User: The target is an acyl carrier protein from Betaproteobacteria: MDILTVIRDFLHDRLEIDPATIQPETTLAELQIDSLMLVELIFECEDKFHVTFERDTPAPKNIGELVVIVEEFIAESKKTEQT
The starting binder is a nanobody: QVQLVESGGGLVQAGGSLRLSCAASGSISSFEIMGWYRQAPGKQRDFLAVINSGGSTRYADSVKGRFTISRDNAKNTAYLQMNSLKVEDTAVYYCAASDGYFGGRSYWGQGTQVTVSS

Here is the predicted structure of the unmutated complex.
């Protein structure tokens, strides 16, 4: 499951944003994505991947940073599960 | 340890109303986000509504106009007022919360059953 695709689908479904306009360099501010939507996305990812994210990280500024942070959350959750 | 506890579920006739509550035990300073989801047997968990500490809300289209989320910040409690209930609303309803917008910890409740009979 590709994280960028998950984010694009979420934004298209919830905000009717054209996925083609969503690039790694696109800022969250340009898309008018607020903090409520980011937490909704985190909840969605936790449900889809059956994980709970426990991270102390700054908020991302653009889609590329968001993808990296979500990927790191998933990777860290998998390492914890293999102990 | 923070626990989310849902209450107010039960059996109701179609067209009826229920009010769900989600309270946190072992309170932290505050939740930034609280929300409601539901899951019918054999289906994906569906988004219903979220509310932030400032009172801004978002709803799924399937419940807009029938469900209202609210919160009491002093009590770290969220509410879901459900009106005009349909048989299709039958599901286990889950509360979710986060103590940060990003990088915080997420919490999920154990769920409360809502059954709507025709």
Which site is involved?

Reply: It spans the target's helical R14, S35–E40 and I42–K48, plus loop T52–A59. Numbering is sequential along each chain, not an antibody scheme. All structures and binding effects here are computed, not measured. Each step edits the template, the best design so far, which initially has no reliable pose.

User: Does S56R, in CDR2, damage the interface?

Reply: Yes, predicted binding suffers. Neither version docks convincingly, so contacts cannot explain why.

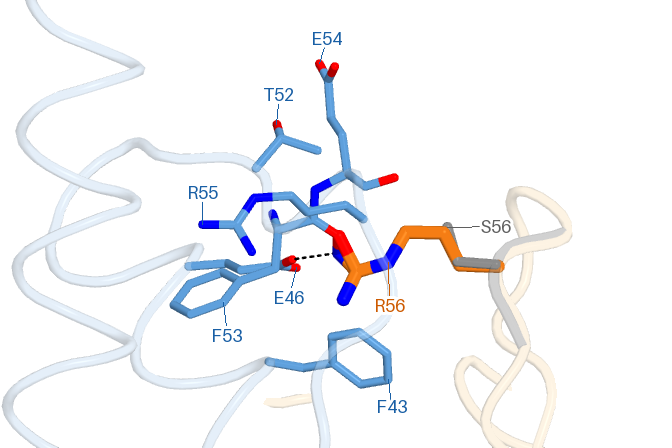
S56R near target E54 and R55, old binder overlaid on the new pose, with old side chains gray, new orange and target residues blue. In every panel, a dashed line is a polar contact in that particular model; only those that persist from model to model count as bonds in the text.

User: Does V50M/A96F, in CDR2 and CDR3, leave binding unchanged?

Reply: No, predicted binding goes down. Both side chains grow, but without a dependable pose neither can be blamed.

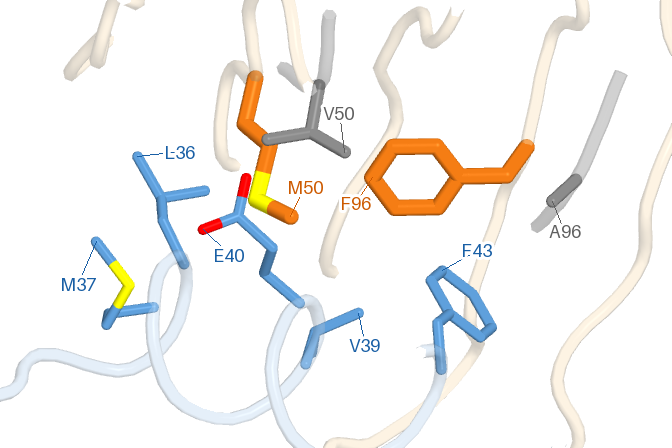
V50M/A96F with target L36, E40 and F43.

User: State how R58D/S98R, in CDR2 and CDR3, alters the interaction.

Reply: The modelled interaction is enhanced, and a credible pose appears. Binder D58 forms a salt bridge with target R14, though it also lies against the like-charged E40. Binder R98 packs against target I42 and F43 and pairs with E46. Complementary charges may help, but the credit is shared. This becomes the template.

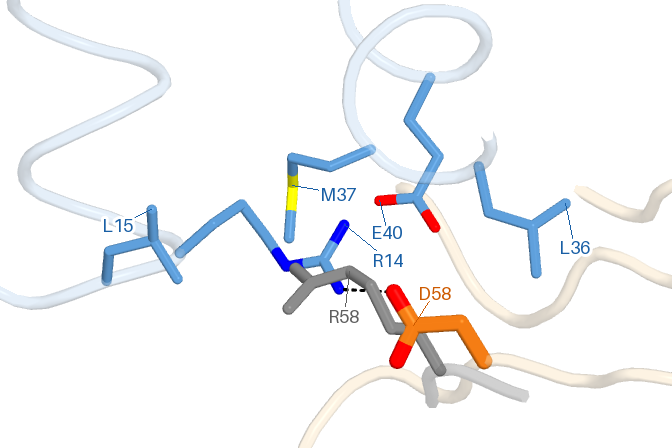
R58D with target R14 and E40.

User: Does F102N/S106A, both in CDR3, harm the interface?

Reply: No, binding likely holds. Binder F102 contacts target L38, I42, T57–P60, L66 and I69, whereas asparagine reaches only A59. Position 106 trades a hydrogen bond to target E46 for a backbone bond with F53. The large ring may be dispensable, but the template stays.

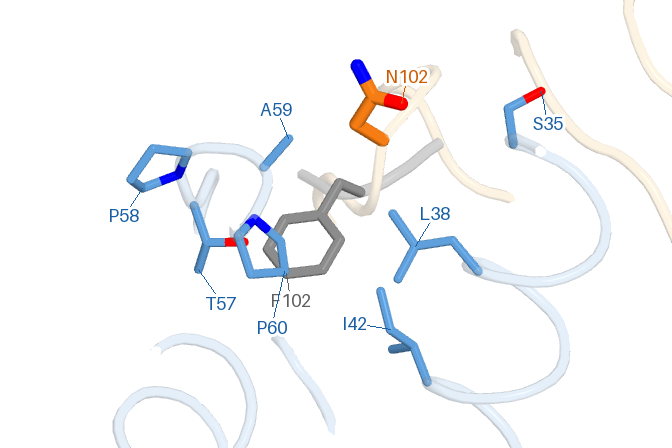
F102N with target L38, I42 and A59.

User: Is binding unchanged by Y101F/G104K in CDR3?

Reply: No, predicted binding drops and the pose becomes uncertain. Binder Y101 loses its hydroxyl beside target S35 and V39, while G104, which skims target F53–R55, gains a long charged chain. Either could be responsible.

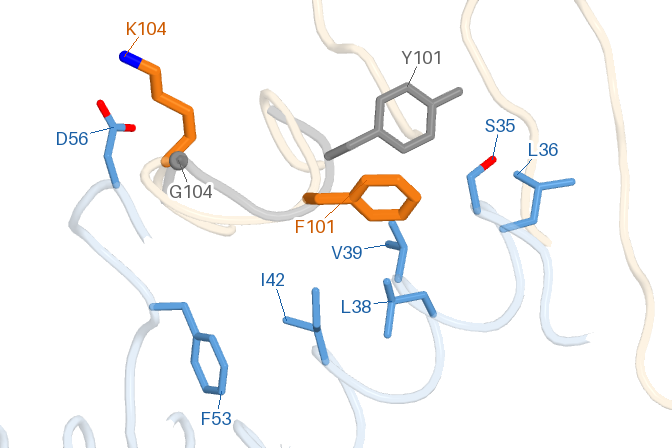
Y101F/G104K with target S35, V39 and F53.

User: How does F102P alter the interaction?

Reply: It is predicted to be enhanced. Proline keeps only target L38 and A59, but binder G104 gains a backbone hydrogen bond with target T57, and binder N52 reaches target L36. Proline restricts the backbone and may favor a better-fitting loop shape. The template takes this edit.

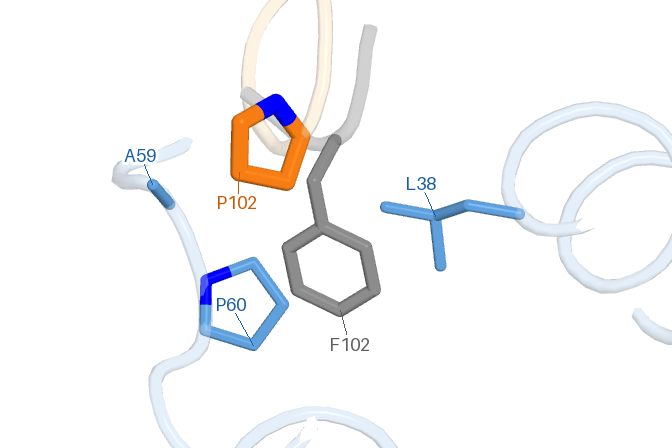
F102P with target L38, A59 and P60, old binder overlaid on the new pose.

User: Does G103D/G104I damage the interface?

Reply: Yes, predicted binding suffers badly, leaving no reliable pose. In the template, binder G103 grazes target T57–P60, and G104 hydrogen-bonds through its backbone to target D56 and T57. Added side chains may obstruct that close approach, though the edits cannot be separated.

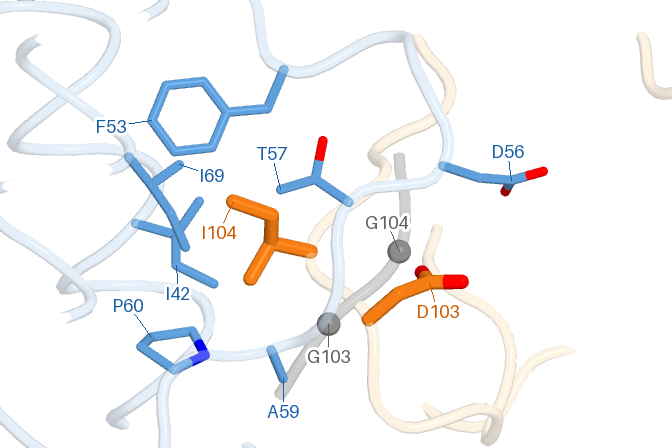
G103D/G104I with target D56, T57 and A59.

User: Does A96G leave binding unchanged?

Reply: No, predicted binding falls sharply and docking becomes uncertain. Binder A96 rests against target F43. Glycine removes that methyl contact and may also loosen the base of CDR3.

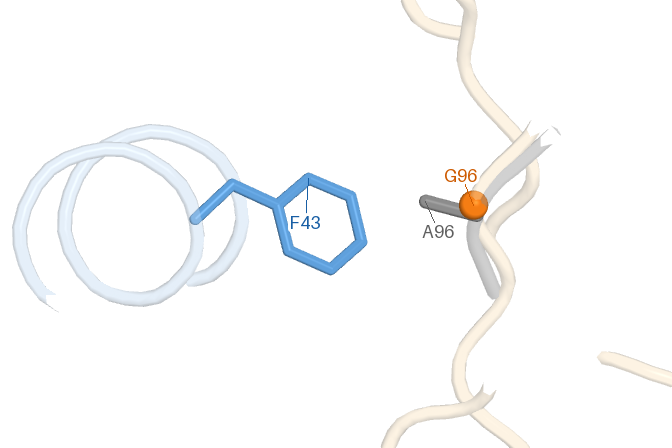
A96G with target F43.

User: State what S106K does to the interaction.

Reply: The modelled interaction is greatly diminished, with no trustworthy pose. Binder S106 hydrogen-bonds to target E46 and pairs backbones with F53. Alanine is tolerated alongside F102N, so lysine's bulk or charge probably matters more than the missing hydroxyl.

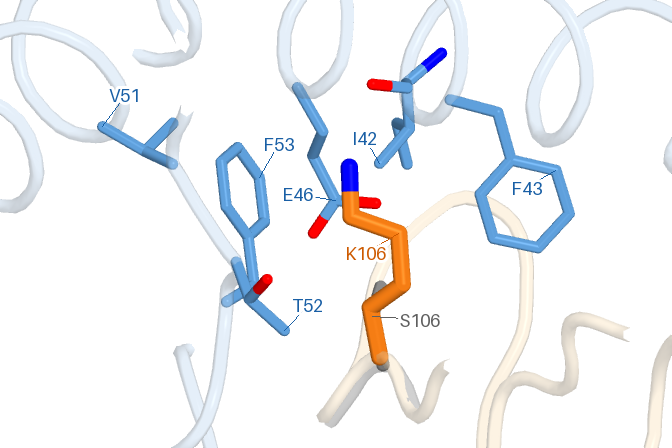
S106K with target E46 and F53, the variant overlaid on the earlier pose.

User: Does A96M hurt the interface?

Reply: Yes, predicted binding suffers heavily and the pose is lost. With glycine and methionine both unfavorable, the space against target F43 seems sized for alanine.

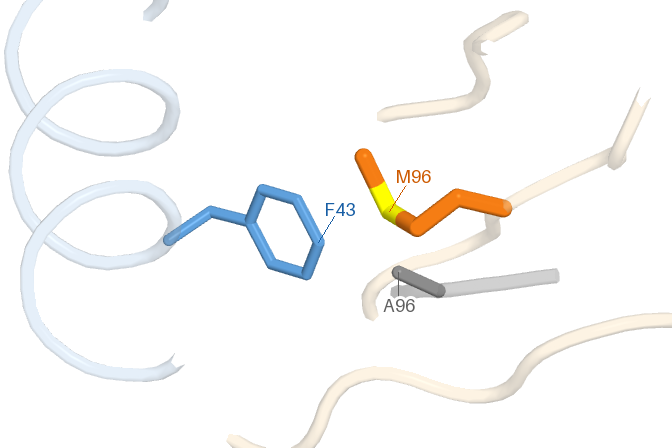
A96M with target F43.

User: Does R98I leave binding as it is?

Reply: No, predicted binding goes far down, without a dependable pose. In this template, binder R98 lies across target V39, I42 and F43. Isoleucine is hydrophobic, but shorter and branched, so it may not reproduce arginine's reach.

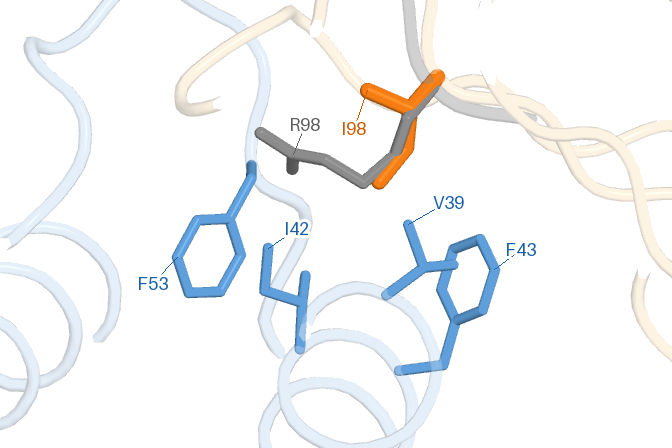
R98I with target V39, I42 and F43.

User: State how V50R alters the interaction.

Reply: The computed interaction is diminished. Arginine keeps valine's packing on target L36 and E40, adding a salt bridge to E40 and a hydrogen bond to the L36 backbone. Binder W108 loses target T52, but the contacts do not clearly explain the decline. Burying a large charged group may cost more than those bonds return.

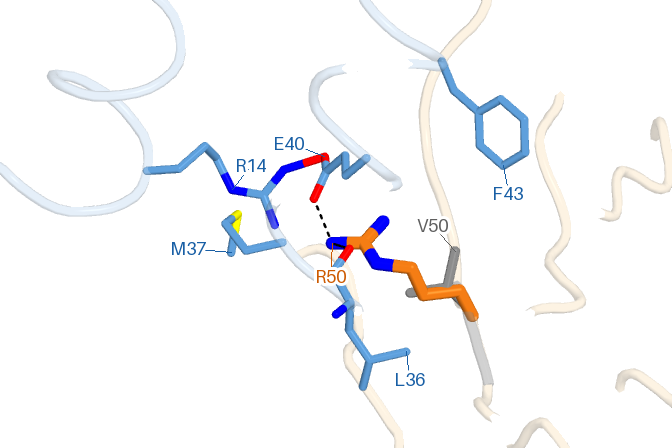
V50R with target L36 and E40.

User: Does R98V/G104H damage the interface?

Reply: Yes, binding likely suffers, although a pose remains. Valine keeps target V39 and F43 but misses I42. Histidine only brushes the target loop, losing glycine's backbone bonds to D56 and T57. Either loss could matter.

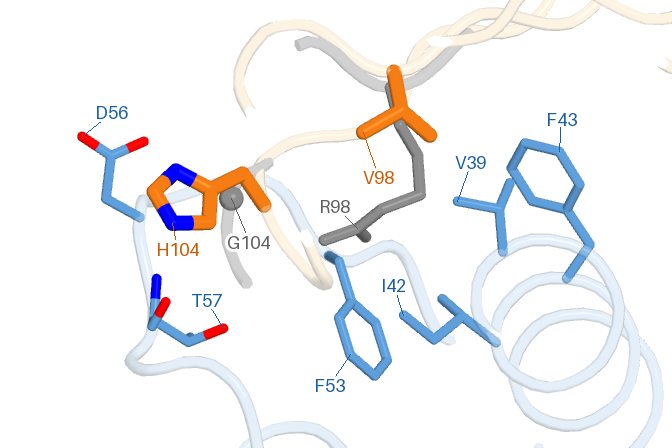
R98V/G104H with target I42, F43, D56 and T57.

User: Does Y101S leave binding unchanged?

Reply: Yes, it is predicted to be about the same. Tyrosine's packing on target S35 gives way to a hydrogen bond with that residue's backbone, suggesting the ring is unnecessary. The template is retained.

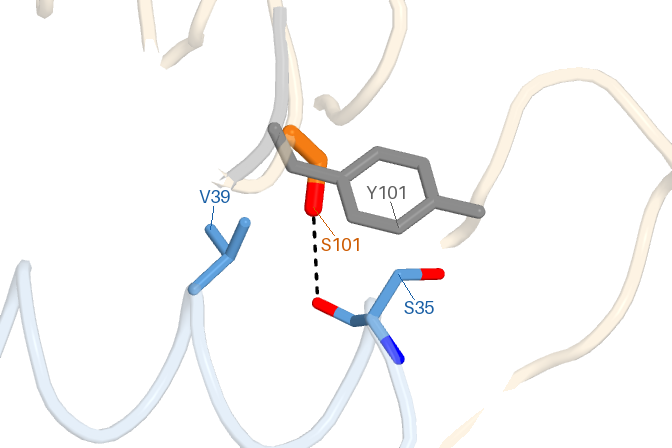
Y101S with target S35 and V39.

User: How does I51V/G103I, in CDR2 and CDR3, alter the interaction?

Reply: The predicted interaction is diminished. Binder position 51 hardly meets target L36 either way. I103 packs against target I42, F53 and T57 and bonds to the T57 backbone, while binder G104 loses its T57 bond and R98 loses target I42. The new bulk may displace useful contacts, though I51V could contribute.

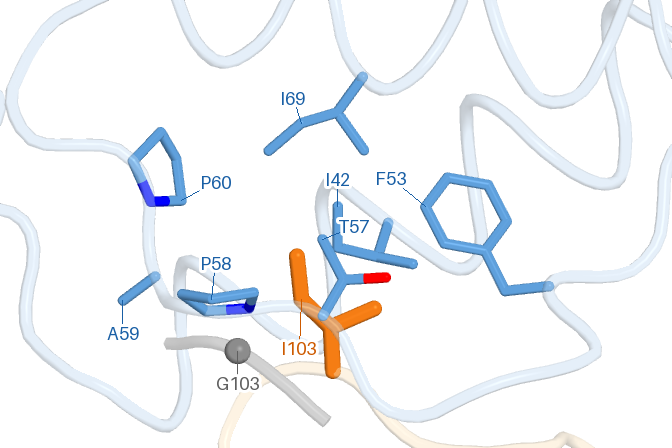
G103I with target I42, F53 and T57.

User: Does Y101E/G103S damage the interface?

Reply: No, it likely benefits binding. Binder E101 still packs on target S35 and adds hydrogen bonds to it and to the L36 backbone. Glutamate plausibly suits the exposed backbone amides at a helix's start. Binder S103 settles against target P58. Neither edit is tested alone, and both enter the template.

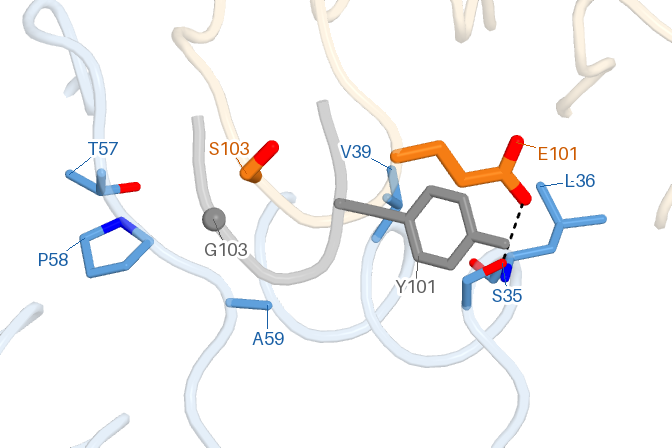
Y101E/G103S with target S35, L36 and P58.

User: Does I33V, in CDR1, leave binding unchanged?

Reply: No, predicted binding goes up. Isoleucine touches target V39 and F43, while valine touches L36 and V39. Binder V50 now reaches target F43, and W108 packs against target E46. Removing one methyl may let the surfaces settle together. This edit is kept.

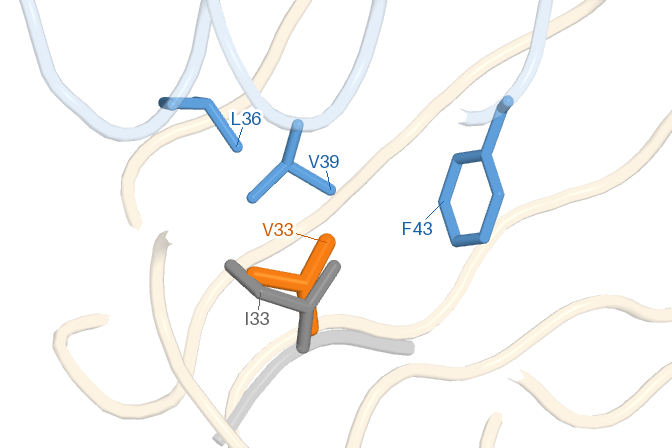
I33V with target L36, V39 and F43.

User: Which design is best overall?

Reply: The one carrying I33V/R58D/S98R/Y101E/F102P/G103S, which has a confidently modelled interface and is predicted to bind far better than the start: QVQLVESGGGLVQAGGSLRLSCAASGSISSFEVMGWYRQAPGKQRDFLAVINSGGSTDYADSVKGRFTISRDNAKNTAYLQMNSLKVEDTAVYYCAARDGEPSGRSYWGQGTQVTVSS

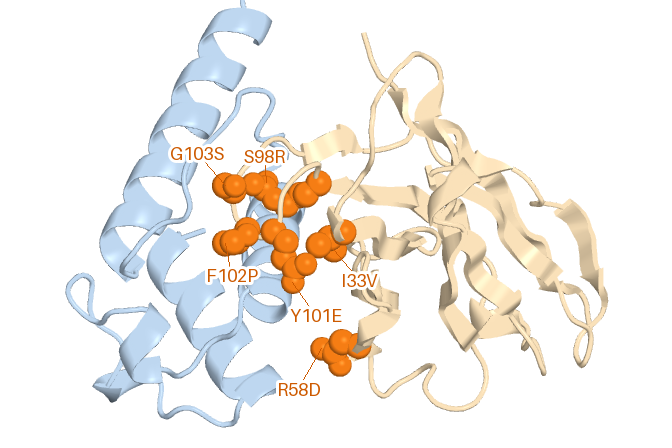
The final complex, target pale blue and binder pale orange, with side chains that differ from the start as orange spheres.

User: What does this target want from a binder?

Reply: The predictions favor closely fitted packing over target L36, V39, I42 and F43, supplied by small binder residues V33, V50 and A96 and the long R98. Binder framework residues Y37 and W108 also cover target F43 and hydrogen-bond to its acidic neighbors E44 and E46.

Around that core, they favor polar partners: binder D58 for target R14, binder R45 for target D47, and binder E101 for target S35 and L36. In CDR3, proline at 102 and small residues at 103, 104 and 106 appear to let the backbone bond with target F53 and T57.

They disfavor resizing binder A96, replacing R98 with a short branched residue, putting arginine at 50, or adding bulk at 103, 104 or 106, though the evidence at 103 and 104 comes from paired edits. Extra contacts alone do not ensure better predicted binding.